Reshaping a nanobody against a release factor glutamine methyltransferase

The surface covered by this nanobody was a largely hydrophobic patch of helices, edged with lysines and flanked by loops. It belonged to the release factor glutamine methyltransferase of a Candidatus Lokiarchaeota archaeon.

Target sequence, possibly one domain of the protein: MYSPSDDSYLIIDYLKNHITLTHFDSLKIENVNNILDMGTGSGIVAIFLLLVKKANPNFSANIYASDIDQNAIDSAKANEKCNRFNNQITFIQSDLFKSFPADLKHRFDIIFFNPPYLPSIVSDRNLERNNSQDYTWDGGEKGFEVILDFLKQARNFLRKEHKTRIYYVCSSKTNLQKLYERISQLGFKNTILKKTHIFFEDLFLNRSEIVS

Starting nanobody: EVQLVESGGGLVQPGGSLRLSCAASRFTFGDYNMYWVRQAPGKGLEWVSEISSGSGSTKYPDSVKGRFTISRDNAKNTLYLQMNSLRPEDTAVYYCAALYIPFFGGDLGEPKSYRGQGTLVTVSS

Predicted structure:
């Protein structure tokens, strides 16, 4: 059985090998100014980034973390303090971007999307059909619909006229071919960065970039 | 306590070659991503190359790609930079640098970074 921490471990395992003294996954590190960890849970991805910032003075990005569950945010705040940081992360309680302040529009260079797995995230979002989308059509998976909804909203929060990156994890239990086709139709180029096998499924770390 | 000591710099004519070495001590060298950076007179630091700890993958900026090669010998705790087809604009102090980002068994550790004292490379007639 796969747990939410498996997504975070996959992300951190990738990042530890792709954040350097001068680059964030091939982006010049001085150009990465704002990072969002959506679905932060325990805060482990955001706290990892703080630890890397401490060791790398060229890495000065502001770190934001969001979750739909206030209990997760409270836990992440406690974990930040346990790692000897004091209020370095800006926390936002929100369902995706719905409660984000308008002044955060077009702010982020990097967004991580690391929600709890379906079906828990689906049941929390009241997904009695986002009625403009038939998530029961032709192999539509609940994870499929959540990722697309996230990407549609995220476009309004990515920094304009700069290279930006979205990172997310999906499962082999999702119709991956259709997901990637729909992502392309939304104007993103998607790259599979890493795959790992857990119990009854594979997890894929993906990177999406706006096509310009 | 980590020490990084660069050597192999000197005067070379345009079109020539040099091989820089960086001797590392007092840490587990194989765990570190390793880098060469340089500083030309009156200029800021410029990244020159990197080599990962895990896969040994390498990266270069366009200014040196195809001319410079980074490599490492983990048994000797030594980092190398082979510089070919040198140009006057390659004149700089070259620094070896290291970055370690621990993540084992799902446990976060404290990242660490280091830089040596540098070795001068002068490309001139």
């Amino acid at each position: 059985m796969y747990s939410p921490s498996d997504d975070s471990y996959l992300i951190i395992d990738y990042l530890k090998n792709h954040i350097t003294l001068t680059h964030f996954d091939s982006l010049k590190i001085e150009n990465v100014n704002n990072i969002l960890d959506m679905g932060t849970g325990s805060g482990i991805v955001a706290i990892f980034l703080l630890l890397v910032k401490k060791a790398n003075p060229n890495f000065s990005a502001n770190i934001y973390a969001s979750d739909i569950d206030q209990n997760a945010i409270d836990s992440a705040k406690a974990n930040e303090k346990c790692n000897r940081f004091n209020n370095q992360i800006t926390f936002i309680q929100s369902d995706l971007f719905k409660s984000f302040p308008a002044d955060l529009k077009h702010r982020f260079d990097i967004i991580f999307f690391n929600p709890p797995y379906l079906p828990s995230i689906v049941s929390d979002r009241n997904l009695e059909r986002n009625n403009s989308q038939d998530y029961t059509w032709d192999g539509g998976e609940k994870g499929f619909e959540v990722i697309l909804d996230f990407l549609k909203q995220a476009r309004n929060f990515l920094r304009k006229e700069h290279k930006t990156r979205i990172y997310y994890v999906c499962s082999s239990k999702t119709n991956l071919q259709k997901l990637y086709e729909r992502i392309s139709q939304l104007g993103f180029k998607n790259t599979i960065l890493k795959k790992t096998h857990i119990f009854f499924e594979d997890l894929f770390l993906n990177r999406s970039e706006i096509v310009s | 306590e980590v020490q990084l000591v660069e050597s192999g710099g000197g005067l070379v004519q345009p079109g020539g070659s040099l091989r820089l070495s960086c001797a590392a001590s007092r840490f587990t060298f194989g765990d570190y991503n390793m880098y060469w950076v340089r500083q030309a007179p009156g200029k800021g630091l410029e990244w020159v190359s990197e080599i990962s700890s895990g896969s040994g993958s390498t990266k270069y900026p366009d200014s040196v790609k195809g001319r410079f090669t980074i490599s490492r010998d983990n048994a000797k705790n030594t980092l190398y930079l082979q510089m070919n087809s040198l140009r006057p604009e390659d004149t700089a102090v070259y620094y070896c640098a290291a970055l370690y980002i621990p993540f084992f068994g799902g446990d976060l550790g404290e990242p660490k970074s280091y830089r040596g004292q540098g070795t001068l490379v002068t490309v001139s007639s």

All structures and binding effects here came from computation, not measurement. Residues are numbered sequentially along each chain, not by an antibody scheme. Each mutant was built on the best design so far, called the template.

1. Leu99Phe changed a residue in the binder's third variable loop, CDR3, that rested on the target's Thr20 and Leu21. The mutant was predicted to bind more strongly than the starting design and became the template. Phe99 kept both contacts and added the target's Ala55 and Asn56, while binder Phe103 gained packing against target Asp13 and Lys16. The larger ring probably helped by bridging two stretches of the target.

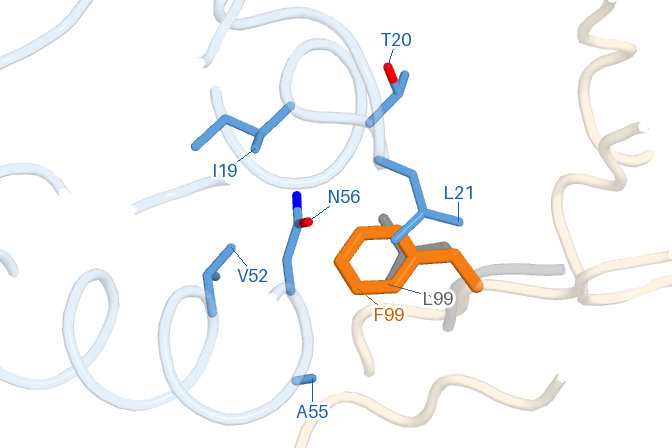
Leu99Phe near target Thr20, Leu21, Ala55 and Asn56, with the old side chain gray, the new one orange and target residues blue. Each close-up shows one of several predicted models, with close polar atoms joined by dashes; the text follows the consensus of the predictions, so the two can differ.

2. Pro111Met replaced a CDR3 proline that sat against the target's Leu51 and Val52. Predicted engagement fell sharply relative to the template. No reliable bound arrangement emerged, so new contacts could not be assigned. Proline restricts the backbone, and a flexible methionine may have let the loop lose its shape.

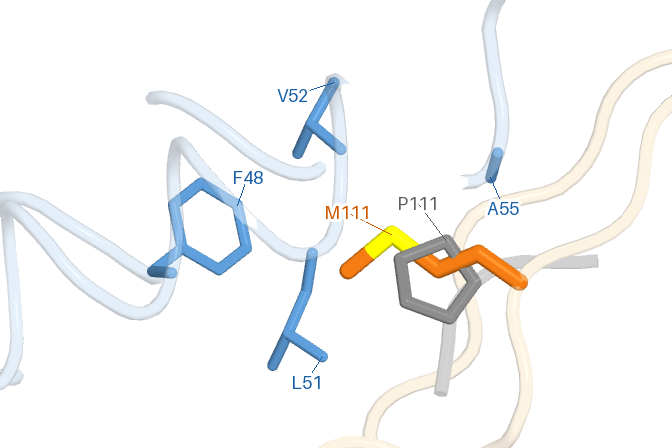
Pro111Met beside target Phe48, Leu51, Val52 and Ala55.

3. Gly105Asp altered a CDR3 position with no lasting target contact. Grafting it onto the template improved the modelled grip, and it was kept. Asp105 made no steady contact either, although binder Ile101 now reached target Ile19. Replacing a flexible glycine may have steadied the loop, an indirect effect that the contacts could not establish.

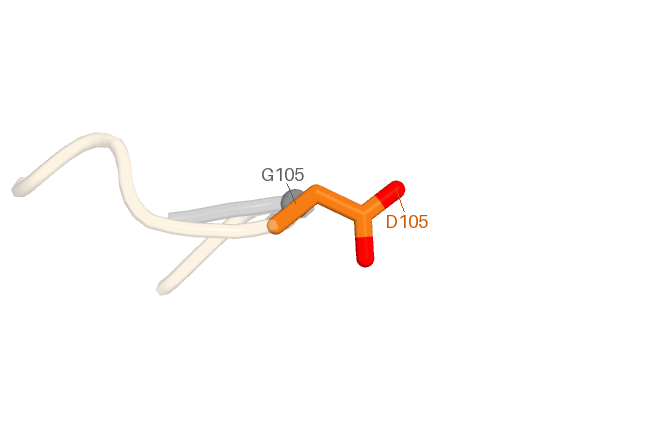
Gly105Asp, with no target residue near enough to be drawn.

4. Gly106Tyr put a large ring on a CDR3 glycine that only grazed the target's Tyr9 and Ile44. The prediction was a major setback. Tyr106 lay against target Tyr9 and hydrogen-bonded to it through its own backbone, so the contacts did not explain the loss. The loop may have needed glycine's small size or unusual backbone angles here.

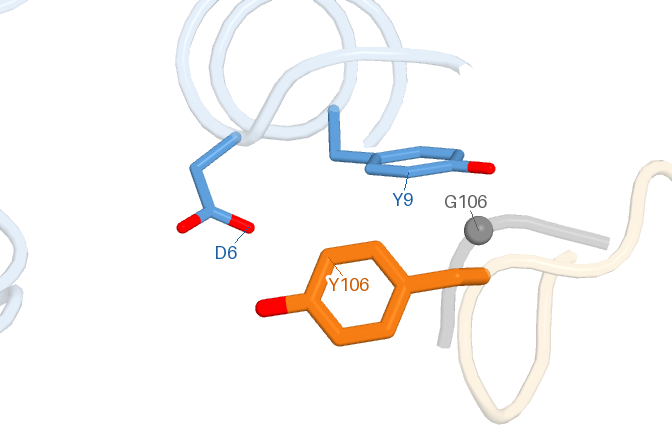
Gly106Tyr near target Asp6 and Tyr9.

5. Phe103Asp replaced a CDR3 residue that touched the target's Tyr9, Ile12 and Asp13 and made a backbone hydrogen bond to its Lys16. Predicted affinity improved, and the mutation joined the template. Asp103 lay along Lys16 and formed a salt bridge with it, while binder Phe104 settled onto target Tyr9, Ile12 and Ile44. Gaining a charge pair while a neighbouring ring covered the hydrophobic patch apparently outweighed a lost hydrogen bond between binder Glu50 and target Thr20.

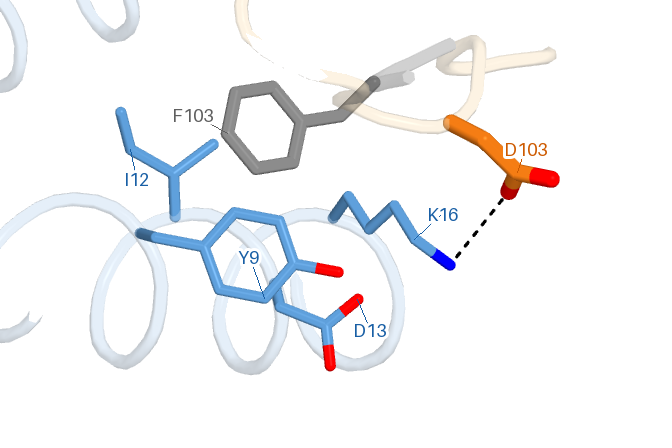
Phe103Asp among target Tyr9, Ile12, Asp13 and Lys16.

6. Lys112Met removed the charge from a CDR3 residue that just brushed the target's Ala55. Computed affinity was far lower than the template's. Met112 made the same marginal contact, leaving the drop unexplained at the interface. Perhaps the lysine supported the binder's own loop conformation.

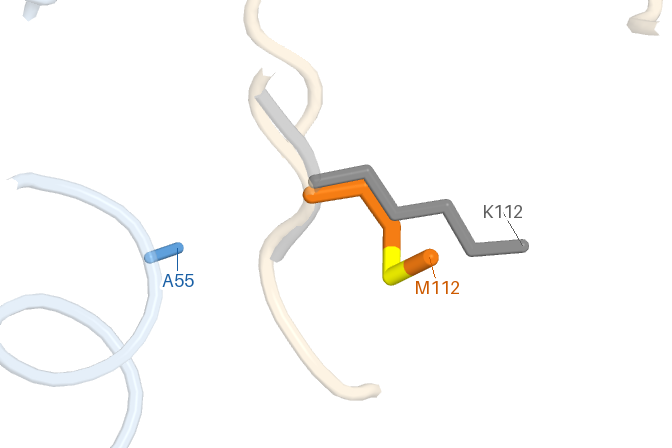
Lys112Met next to target Ala55.

7. Ile101Thr changed a CDR3 residue nestled among the target's Lys16, Ile19, Phe48 and Val52. The mutant was predicted to be a much weaker binder than the template. Thr101 retained only Lys16 and Phe48; binder Phe99 also lost target Asn56, and binder Phe104 lost target Ile44. A smaller, polar side chain probably filled this greasy hollow poorly and unsettled its neighbours.

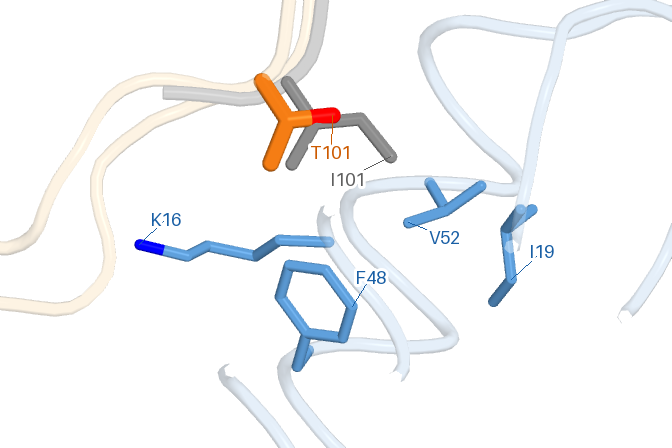
Ile101Thr with target Lys16, Ile19, Phe48 and Val52.

8. Ile101Arg+Asp103Phe+Pro111Leu changed the isoleucine in that hollow, the aspartate paired with target Lys16, and the proline on target Leu51 and Val52. Together they greatly reduced predicted engagement. The binder could not be placed with confidence. Burying a charge, breaking the salt bridge and freeing the backbone were all plausible causes, but none could be singled out.

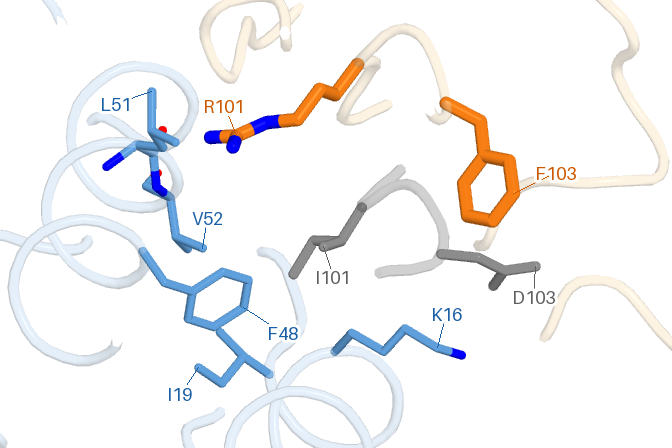
Ile101Arg and Asp103Phe, laid onto the template's pose, near target Lys16, Ile19, Phe48 and Val52.

9. Pro111Glu brought a negative charge to the proline's seat on target Leu51 and Val52. It loosened the modelled grip severely, and no dependable pose was found. As with methionine, losing the rigid ring may have mattered, and a carboxylate is also a poor partner for hydrophobic side chains.

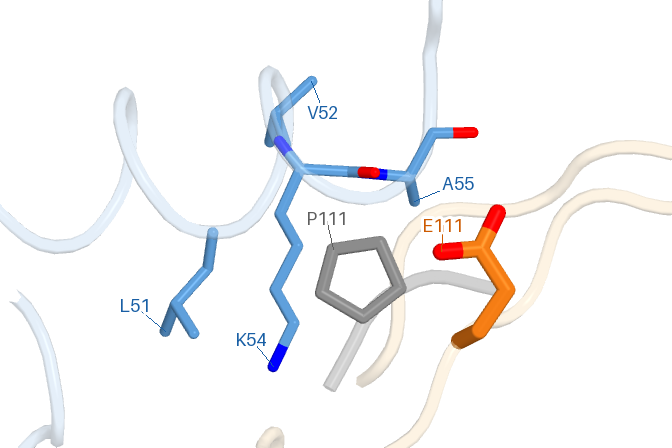
Pro111Glu, superimposed on the template's pose, beside target Leu51, Val52, Lys54 and Ala55.

10. Glu50Tyr replaced a CDR2 residue that leaned on the target's Thr20 and hydrogen-bonded to its Thr22. This was a predicted setback. Tyr50 found no consistent contact with the target, suggesting that the bulky ring could not stand in for glutamate at this polar spot.

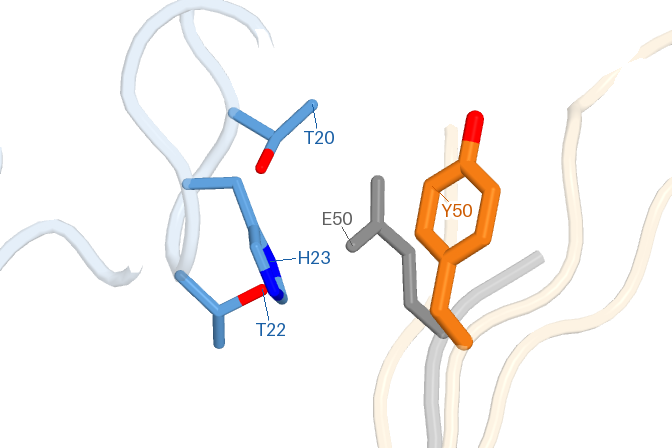
Glu50Tyr near target Thr20, Thr22 and His23.

11. Tyr35Arg changed a CDR1 tyrosine that covered the target's Thr20, Leu21 and Thr22 and hydrogen-bonded to the backbone of Leu21. Computed affinity worsened greatly, and the binder's position became uncertain. Arginine can donate hydrogen bonds, but its flexible, charged chain probably could not reproduce the fit of the ring and its hydroxyl.

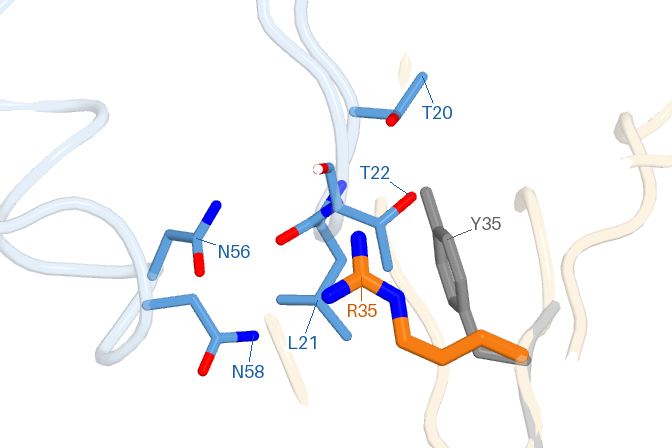
Tyr35Arg, placed on the template's pose, with target Thr20, Leu21, Thr22, Asn56 and Asn58.

12. Phe99Met+Asp103Phe+Pro111Gly removed the ring spanning target Thr20, Leu21, Ala55 and Asn56, the salt bridge to target Lys16, and the proline against target Leu51 and Val52. Predicted affinity was far below the template's. No trustworthy complex emerged, as with every other mutant lacking Pro111, though the three mutations' contributions could not be separated here.

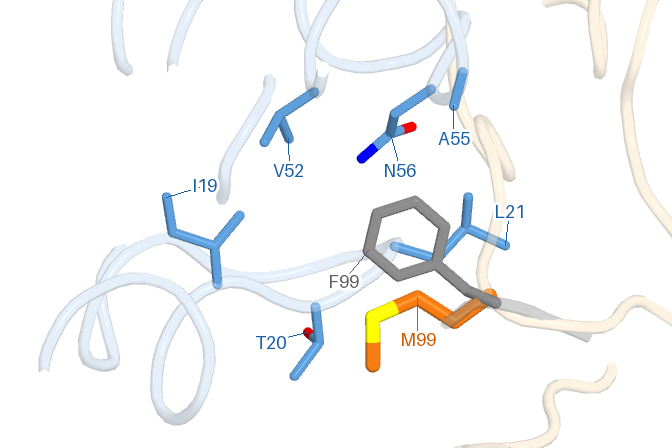
Phe99Met from the triple mutant, laid onto the template's pose, near target Thr20, Leu21, Ala55 and Asn56.

13. Ile101Val trimmed one carbon from the side chain touching target Lys16, Ile19, Phe48 and Val52. The mutant was expected to bind more weakly than the template. Like threonine, valine lost Ile19 and Val52, but its penalty was smaller. Since the two are similar in shape, both reach and hydrophobicity seemed to count.

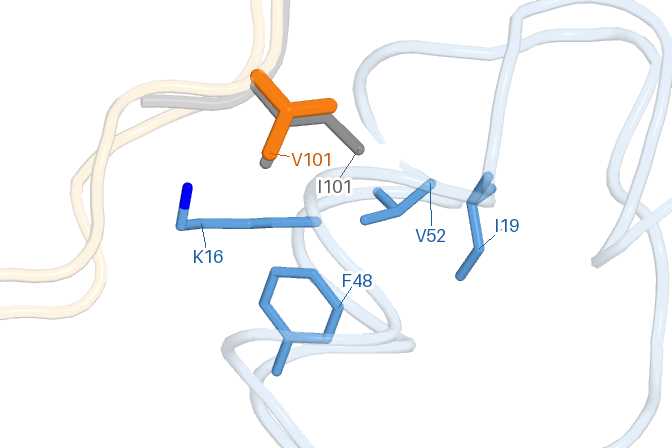
Ile101Val amid target Lys16, Ile19, Phe48 and Val52.

14. Phe99Met, now alone, replaced the ring lying on target Thr20, Leu21, Ala55 and Asn56. Modelled engagement was reduced. Met99 held only Thr20 and Leu21, as the original leucine had, and binder Ile101 lost target Ile19. This supported the idea that an aromatic ring spanned the gap better than an aliphatic chain.

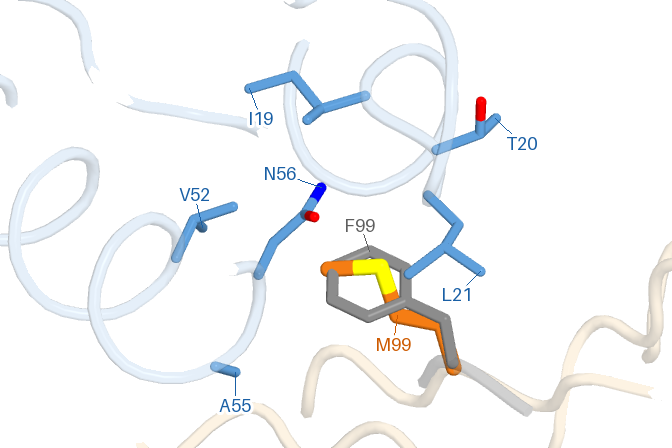
Phe99Met between target Thr20, Leu21, Ala55 and Asn56.

15. Gly30Ser+Tyr32Phe+Ser113Met changed two CDR1 residues without stable target contacts and a CDR3 serine hydrogen-bonded to the backbone of target Ala55. Adding them tightened the predicted grip, and all were kept. Met113 traded the hydrogen bond for packing on target Leu21 and Pro57, while binder Ser30 and Phe32 stayed off the interface. In the binder's framework, Leu45 reached target Pro57, and Trp47 touched target Asn58 and hydrogen-bonded to target Glu30; binder Glu50 stopped packing on target Thr20. Broader hydrophobic coverage was a plausible explanation, but no mutation was tested alone.

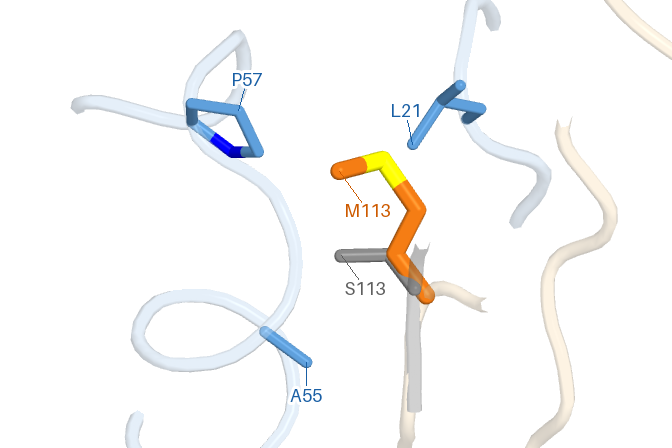
Ser113Met near target Leu21, Ala55 and Pro57.

The best design overall carried Gly30Ser+Tyr32Phe+Leu99Phe+Phe103Asp+Gly105Asp+Ser113Met. It was predicted to bind far better than the starting nanobody, with a confidently modelled interface.

Final sequence: EVQLVESGGGLVQPGGSLRLSCAASRFTFSDFNMYWVRQAPGKGLEWVSEISSGSGSTKYPDSVKGRFTISRDNAKNTLYLQMNSLRPEDTAVYYCAAFYIPDFDGDLGEPKMYRGQGTLVTVSS

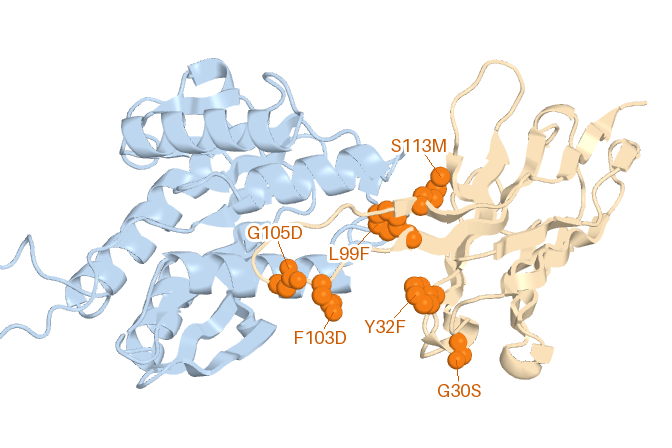
The whole final complex, with the target pale blue, the binder pale orange and side chains that differ from the start as orange spheres.

The predictions favored a binder whose CDR3 laid hydrophobic side chains across the target's helices and adjoining loops. That meant an aromatic ring at binder position 99 bridging target Leu21 and Ala55, a full-length isoleucine at 101 reaching target Ile19 and Phe48, and proline at 111 on target Leu51 and Val52. Binder Phe104 and Leu108, never mutated, extended that surface, as did Met113. At the edges, binder Asp103 and the untested Glu110 paired with target Lys16 and Lys54, while binder Tyr35 and Glu50 held the target loop around Thr22.

The predictions disfavored replacing the binder's Pro111, shrinking Ile101 or making it polar, and putting arginine at 35 or tyrosine at 50. Binder positions with little or no target contact also mattered: aspartate was preferred to glycine at 105, glycine to tyrosine at 106, and lysine to methionine at 112.